# Redesigning a nanobody against a TetR family regulator

The target is a bacterial regulatory protein of the TetR family, from Actinomycetes.

Target sequence: MVVQEATLLEVATRTLLAQPSASLGEIAEAAGISRTTLHARFPTREALLAAMAHDAMDVIETVYAGSGLDSDAPVESVLGRVVDGILPLGPRVEFLLRERSLDTQTSVTERYDRLDAPLIGYLERAQSRGELGREIPAWWIAWALLGTVHTAWEAVADGRLAVRDAPRLILAILLNGIRP

Starting nanobody, numbered sequentially along the chain: QVQLVESGGGSVQAGGSLRLSCVASGDTFSIYGMGWFRQAPGKEREGVAALRTGSGTTYYADSVKGRFTVSLDNAKNTVYLQMNSLKPEDTALYYCAASTFRFYLRLYPDVYAYWGQGTQVTVSA

Modelled complex:
């Protein structure tokens, strides 16, 4: 049975978050494939983890590409699209945050350093045109936004926040804190 | 909690080489990047080179690419800056810096929490 790599990697992500000690055999079972099939695609755990990291970053980059970060559109609309796109990616974001073994892999860490550049660049331009204040550095605004989105995702997953309320609450807190 | 001590500065003629060293001590567990910055008289501090401590990934300012090499000896908690083909415009006080940010290692001073006292590099024409 052939399973799309993206579907396999999404299942692997959720499996490892639910059970950090999950074996490759348990991951294969969750994905509905044999251990042999999984091993043929990812000969080592390190190869699987790296593929999972690149998949997570691919999906995040796709959200950024669709959010208007290369434009001068109003901050509320652009950040609203970022929030809407990133919020459901909580499992992938959590995997990136938790998996420290990836810190030794050049291909992964090079992407870590560039991943949020489009968001930071948009925020810098918004500061330059006066739509945002310049007191707080753009990289900090970006990380505060993404951190708040991740916290909201955890609250939604815990049943303490309705998913439909999260974007409004995230933007209310952030934009009132970064006004010019 | 982290101390950085630079050494290896000095005077050299244009075209020469120098190697700077920076030893990190203290609670270095949370250091994900180390880098070199410089400040010439009357100018703003600018990033020169940096690397990630885990993967060895390196970043360079355009003005030094091909001439400078940053490297790390993890066993000694020491970062090096090999400076070749030095020019008078490389004259500056060179600072070692360390970053606690696991993501977004860059040549911006704002992302570096710890700083050395600096070592002078002077390049004569």
């Amino acid at each position: 049975m052939v399973v799309q790599e993206a579907t396999l990697l999404e299942v692997a992500t959720r499996t490892l978050l639910a059970q950090p000690s999950a074996s490759l055999g348990e991951i294969a079972e969750a994905a509905g494939i044999s251990r042999t099939t999984l091993h043929a695609r990812f000969p080592t755990r390190e190869a699987l983890l790296a593929a999972m990291a690149h998949d997570a970053m691919d999906v995040i980059e796709t959200v950024y590409a669709g959010s208007g970060l290369d434009s001068d559109a109003p901050v509320e609309s652009v950040l609203g699209r970022v929030v809407d796109g990133i919020l459901p990616l909580g499992p992938r974001v959590e995997f990136l945050l938790r998996e420290r073994s990836l810190d030794t892999q050049t291909s992964v860490t090079e992407r870590y350093d560039r991943l949020d550049a489009p968001l930071i660049g948009y925020l810098e331009r918004a500061q330059s045109r006066g739509e945002l204040g310049r007191e707080i550095p753009a990289w900090w605004i970006a990380w505060a936004l993404l951190g708040t989105v991740h916290t909201a995702w955890e609250a939604v997953a815990d049943g303490r926040l309705a998913v439909r309320d999260a974007p409004r609450l995230i933007l209310a807190i952030l934009l009132n804190g970064i006004r010019p | 909690q982290v101390q950085l001590v630079e050494s290896g500065g000095g005077s050299v003629q244009a075209g020469g080489s120098l190697r700077l060293s920076c030893v990190a001590s203290g609670d270095t567990f949370s250091i994900y990047g180390m880098g070199w910055f410089r400040q010439a008289p009357g100018k703003e501090r600018e990033g020169v080179a940096a690397l990630r401590t885990g993967s060895g990934t390196t970043y360079y300012a355009d003005s030094v690419k091909g001439r400078f090499t940053v490297s790390l000896d993890n066993a000694k908690n020491t970062v090096y800056l090999q400076m070749n083909s030095l020019k008078p415009e490389d004259t500056a006080l060179y600072y070692c810096a360390a970053s606690t940010f696991r993501f977004y290692l860059r040549l911006y001073p704002d992302v570096y929490a710890y700083w050395g006292q600096g070592t002078q590099v002077t390049v004569s024409a």

Every structure and binding effect described here is computed, and none has been measured.

Step 1. What does L107F do in the binder's CDR3 loop, where Leu107 has no lasting contact with the target? Prediction: it underperforms in silico, and the starting design stays. The variant has no reliable placement on the target. With no direct contact to lose at this position, the contacts do not explain why.

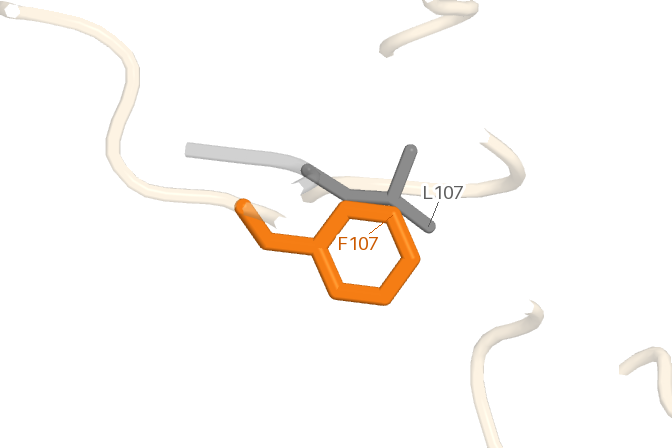
L107F, with no target residue near enough to draw; in all close-ups the old side chain is gray, the new one orange and target residues blue. In every panel, a dashed line is a polar contact in that particular model; the text counts only contacts that most of the models share.

Step 2. How do T57Y, R102D and D110E fare together? The binder's Thr57, in CDR2, hydrogen-bonds to target Thr109 and rests against Glu110. In CDR3, Asp110 touches target Trp139, while Arg102 forms a salt bridge with target Asp103, lies against the like-charged Arg100, and hydrogen-bonds to the backbone of Leu96, Leu97 and Glu99. Prediction: a large loss, so the set is dropped. No dependable complex emerges. Reversing the charge at 102 is a plausible cause, since aspartate would repel target Asp103 and cannot donate those hydrogen bonds, but the other replacements may contribute.

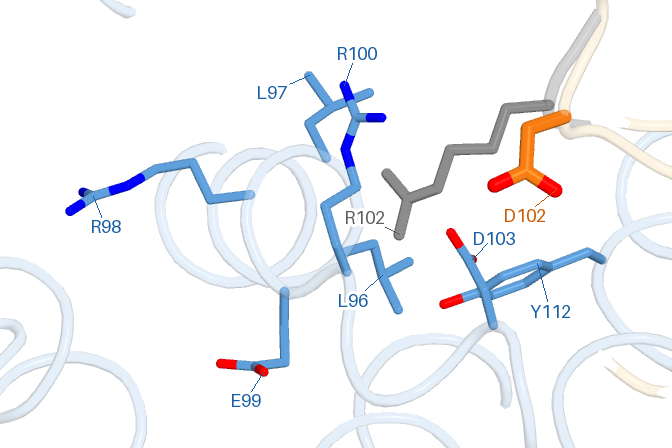
R102D laid onto the earlier design's pose, near target Leu96, Leu97, Glu99, Arg100 and Asp103.

Step 3. What about T57V alone, at the binder threonine that bonds to target Thr109 and touches Glu110? Prediction: the modelled interface improves, and this becomes the best design so far. Val57 gives up the hydrogen bond, keeps the Glu110 contact and adds one with target Thr106. Valine has nearly the shape of threonine, with a methyl in place of the hydroxyl, so a small nonpolar group probably serves this spot better than the bond does.

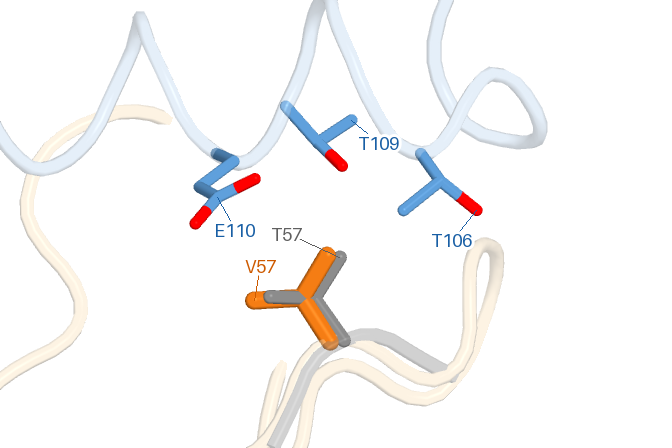
T57V beside target Thr106, Thr109 and Glu110.

Step 4. What happens with G54M and Y104F? The binder's Gly54, in CDR2, only grazes target Asp103 and Thr104. Its Tyr104, in CDR3, lies against target Ile120 and Trp139 and makes a backbone hydrogen bond to Asp113. Prediction: the pair comes out ahead, and both are carried forward. Met54 settles against Asp103 and Thr104. Phe104 keeps the backbone bond and Ile120, and now touches Asp116 and Trp143 in place of Trp139. Two binder hydrogen bonds go, from Ser55 to the target's Asp103 backbone and from Asp110 to Trp139. Better packing may outweigh them, though neither replacement can be credited alone.

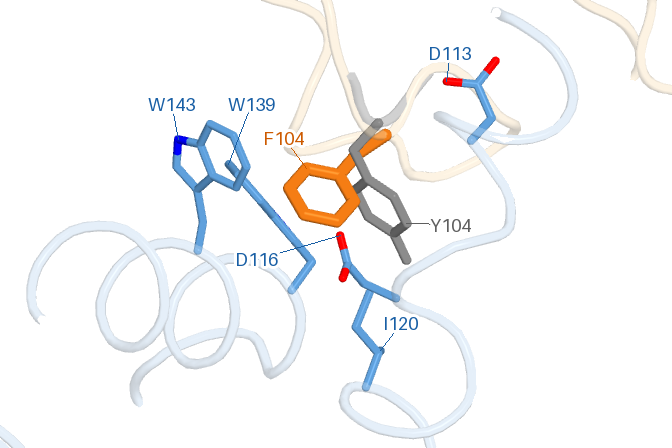
Y104F among target Asp113, Asp116, Ile120, Trp139 and Trp143.

Step 5. How does the design respond to Y59R with F101I? The binder's Tyr59, in CDR2, both touches and hydrogen-bonds to target Asp113, and Phe101, in CDR3, sits against target Trp139 and Trp143. Prediction: the pair falls far behind and is discarded. The binder's position on the target becomes uncertain. Arginine could in principle pair with an aspartate, but both replacements remove a flat ring, and either ring may matter for the fit.

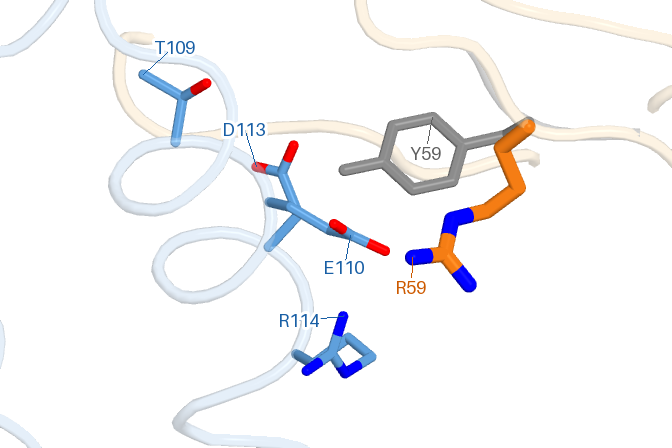
Y59R laid onto the earlier design's pose, near target Thr109, Glu110, Asp113 and Arg114.

Step 6. What is the effect of S55G? The binder's Ser55, in CDR2, nestles against target Thr104 and Thr109, with a hydrogen bond to Thr109 and a backbone one to Thr106. Prediction: it is very harmful, and serine stays. No trustworthy binding arrangement is found. Glycine removes the hydroxyl and makes the backbone more flexible, which probably loosens the loop's hold on this cluster of threonines.

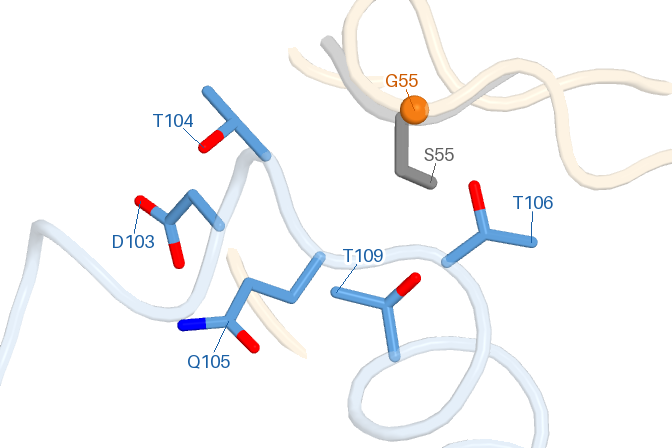
S55G near target Asp103, Thr104, Thr106 and Thr109.

Step 7. What comes of Y59F, which trims the hydroxyl from the binder tyrosine that touches and bonds to target Asp113? Prediction: a large loss, so tyrosine is retained. The complex can no longer be modelled with confidence. Because the ring is unchanged, this points to the hydroxyl's hydrogen bond with Asp113 as an important anchor.

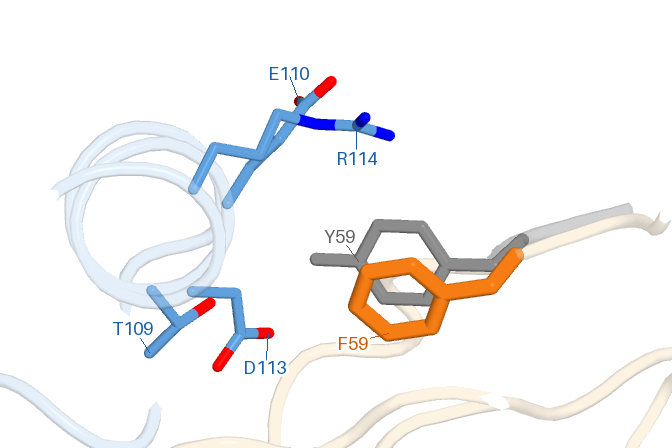
Y59F near target Thr109, Glu110, Asp113 and Arg114.

Step 8. And R52S? The binder's Arg52, in CDR2, lies along target Thr109 and forms a salt bridge with Asp113. Prediction: the modelled interface deteriorates sharply, and arginine stays. The variant finds no convincing position on the target. Serine is short and uncharged, so it probably leaves Asp113 without its positive partner.

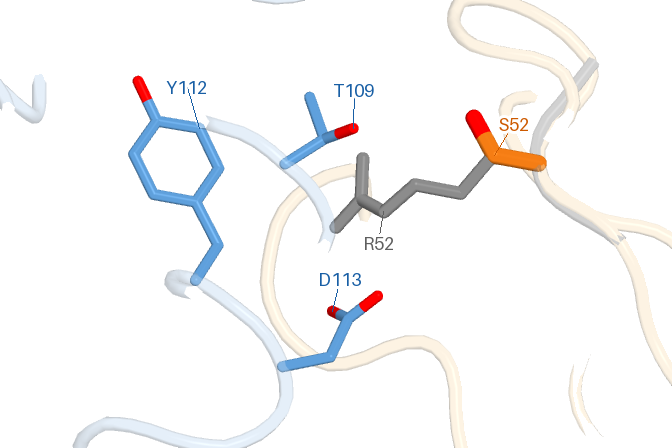
R52S laid onto the earlier design's pose, near target Thr109, Tyr112 and Asp113.

Step 9. What do M54A and D110T do together? The binder's Met54 rests on target Asp103 and Thr104, and its Asp110 on target Trp139. Prediction: they underperform badly in silico and are set aside. Both new residues keep those partners, and binder Tyr108 gains contact with Trp139. However, binder Arg52 comes away from target Thr109, and Phe103 from Trp143. Alanine covers less surface than methionine, which may contribute, but these modest shifts do not fully explain so large a drop.

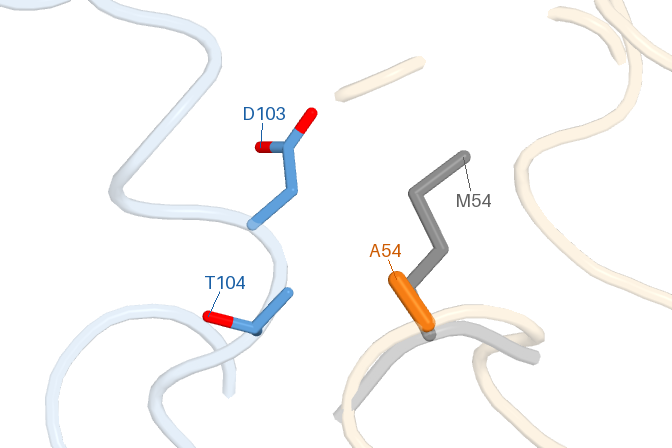
M54A beside target Asp103 and Thr104.

Step 10. Where do R52Y, Y59E and Y108N lead? The binder's Arg52 touches target Thr109 and pairs with Asp113, Tyr59 hydrogen-bonds to that same aspartate, and Tyr108, in CDR3, has no consistent target contact. Prediction: the trio comes out far behind and is not kept. There is no reliable complex to inspect. Removing a positive charge and adding a negative one beside Asp113 is a likely cause, although the three effects cannot be separated.

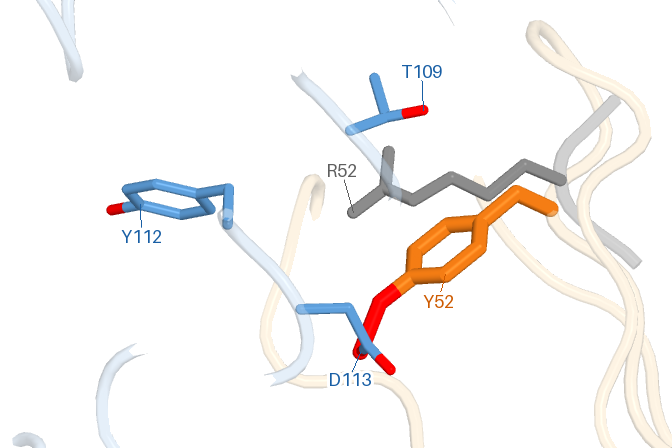
R52Y near target Thr109, Tyr112 and Asp113.

Step 11. What follows from R106V and V111A, both in CDR3? The binder's Arg106 leans on target Asp113, and Val111 on target Trp139. Prediction: a large loss, leaving the best design so far unchanged. The smaller residues keep those contacts, but their neighbours shift. Binder Arg52 gains packing with Asp113, and Leu105 with both target tryptophans. Meanwhile binder Phe101 loses Trp139, and Phe104 loses Ile120 and its backbone bond to Asp113. The loop seems to seat its rings less well, and removing a positive charge near Asp113 may add to the cost.

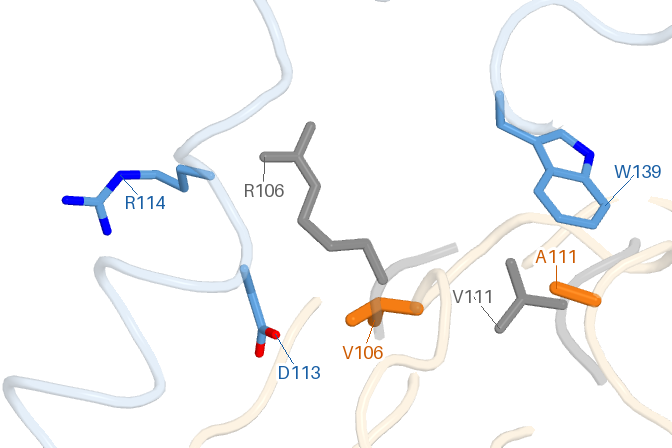
R106V and V111A with target Asp113, Arg114 and Trp139.

Step 12. How does Y59D fare in place of the binder tyrosine that bonds to target Asp113? Prediction: it is harmful, and Tyr59 stays. Asp59 only brushes target Arg114, and binder Phe104 loses its backbone bond to Asp113. A short, negative side chain is a poor partner for another aspartate. Together with Y59F, this suggests that the position needs both reach and a hydrogen-bond donor.

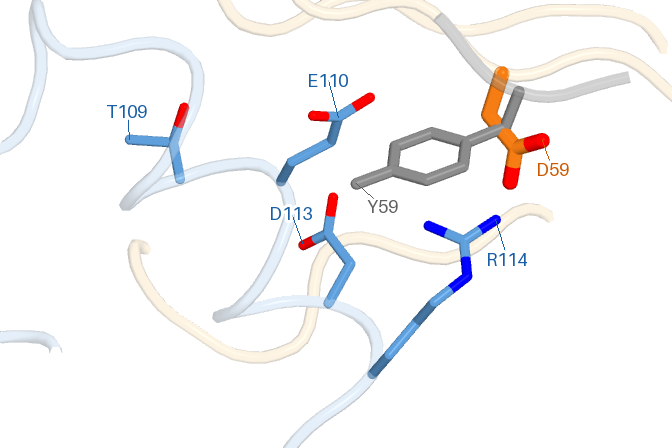
Y59D near target Thr109, Glu110, Asp113 and Arg114.

Step 13. What if L107F, D110T and V111A are combined? The binder's Leu107 has no lasting target contact, while Asp110 and Val111 both touch target Trp139. Prediction: the combination outperforms the best design so far in silico and takes its place. Thr110 touches and hydrogen-bonds to Trp139, Ala111 stays against it, and binder Tyr108 joins them. Phe107 makes no lasting contact, and binder Phe104 loses its backbone bond to target Asp113. A snugger fit around Trp139 may explain the gain. Each replacement has appeared in an earlier predicted loss, so their effects seem to depend on context, and none earns the credit alone.

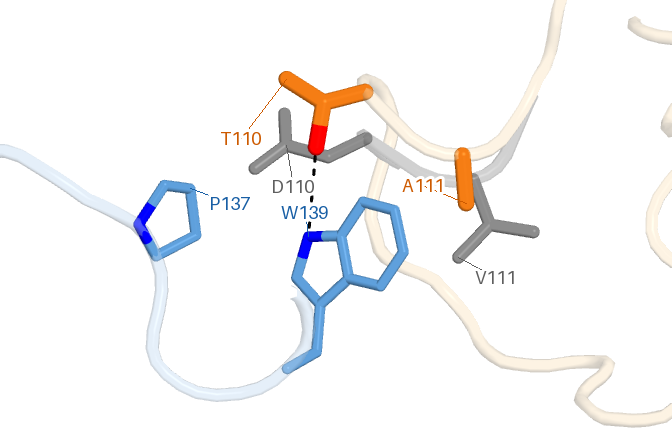
D110T and V111A beside target Pro137 and Trp139.

Step 14. What is the result of M54A, S99L and R106V? The binder's Met54 lies against target Asp103 and Thr104, and Ser99, in CDR3, has no regular partner on the target. Binder Arg106 now both touches target Asp113 and hydrogen-bonds to its backbone. Prediction: the modelled interface deteriorates, so the set is dropped. Ala54 keeps only Asp103, and neither Leu99 nor Val106 holds a target contact. Binder Ser55 and Leu105 lose their backbone bonds to target Thr106 and Asp113, respectively. Binder Phe104 trades Ile120 for Asp113, and Leu105 picks up Trp139. Shortening the side chains at 54 and 106 probably loosens both loops.

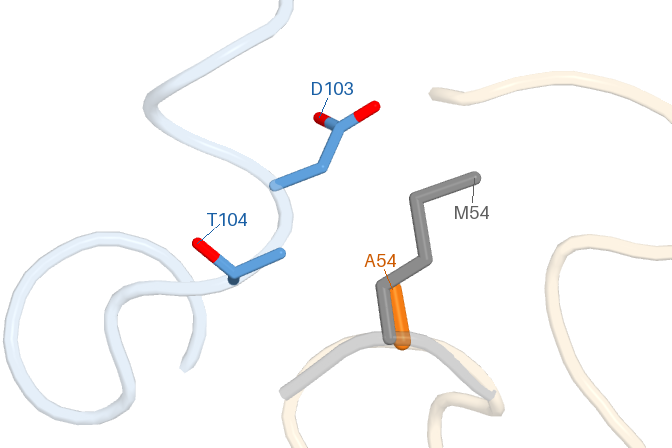
M54A with target Asp103 and Thr104.

Step 15. How do M54A, L105G and R106V work together? The binder's Met54 covers target Asp103 and Thr104, Leu105 in CDR3 makes a backbone hydrogen bond to target Asp113, and Arg106 touches Asp113 and bonds to its backbone. Prediction: a large loss, and the trio is discarded. No dependable placement remains. Glycine could still make a backbone bond, but its flexibility may unsettle CDR3 on top of the contacts the other two replacements put at risk.

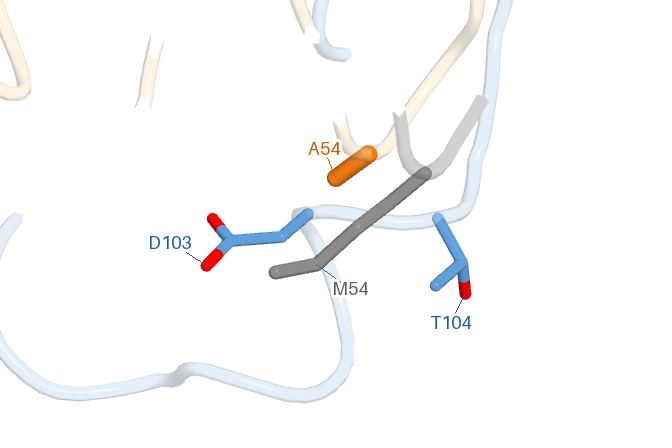
M54A next to target Asp103 and Thr104.

The best design overall comes from step 13 and carries G54M, T57V, Y104F, L107F, D110T and V111A. It comes out far ahead of the start in the prediction, and its interface is modelled with confidence.

Final sequence: QVQLVESGGGSVQAGGSLRLSCVASGDTFSIYGMGWFRQAPGKEREGVAALRTMSGVTYYADSVKGRFTVSLDNAKNTVYLQMNSLKPEDTALYYCAASTFRFFLRFYPTAYAYWGQGTQVTVSA

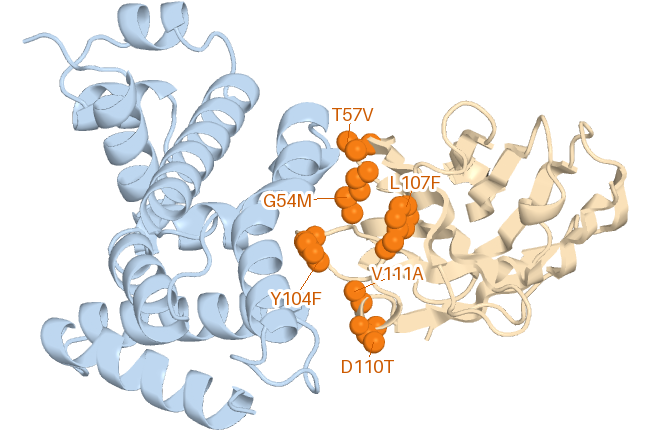
The whole final complex, with the target pale blue, the binder pale orange and the side chains that differ from the start as orange spheres.

So what does this target want from a binder? The predictions favor surrounding its Asp113 with positive charge and hydrogen-bond donors: Arg52 for the salt bridge, Tyr59 with its hydroxyl, the backbone of Leu105, and probably Arg106. Along the target's Thr104, Thr106 and Thr109, they favor Ser55 for hydrogen bonding and a compact, nonpolar Val57. Met54 also appears to suit this edge, although it is only ever changed alongside other residues.

In CDR3, the favored design sets Phe101, Phe103 and Phe104 against the hydrophobic surface formed by target Leu96, Leu97, Tyr112, Ile120, Trp139 and Trp143. Binder Tyr108 and the small Thr110 and Ala111 gather around Trp139, while Arg102 pairs with target Asp103 and bonds to the nearby backbone.

The predictions argue against acidic residues facing target Asp113, losing the charge at binder position 52, and removing the hydroxyl at 55 or 59. Evidence from combined replacements also cautions against an acid at 102, losing the ring at 101, and shrinking the side chains at 54, 105 or 106.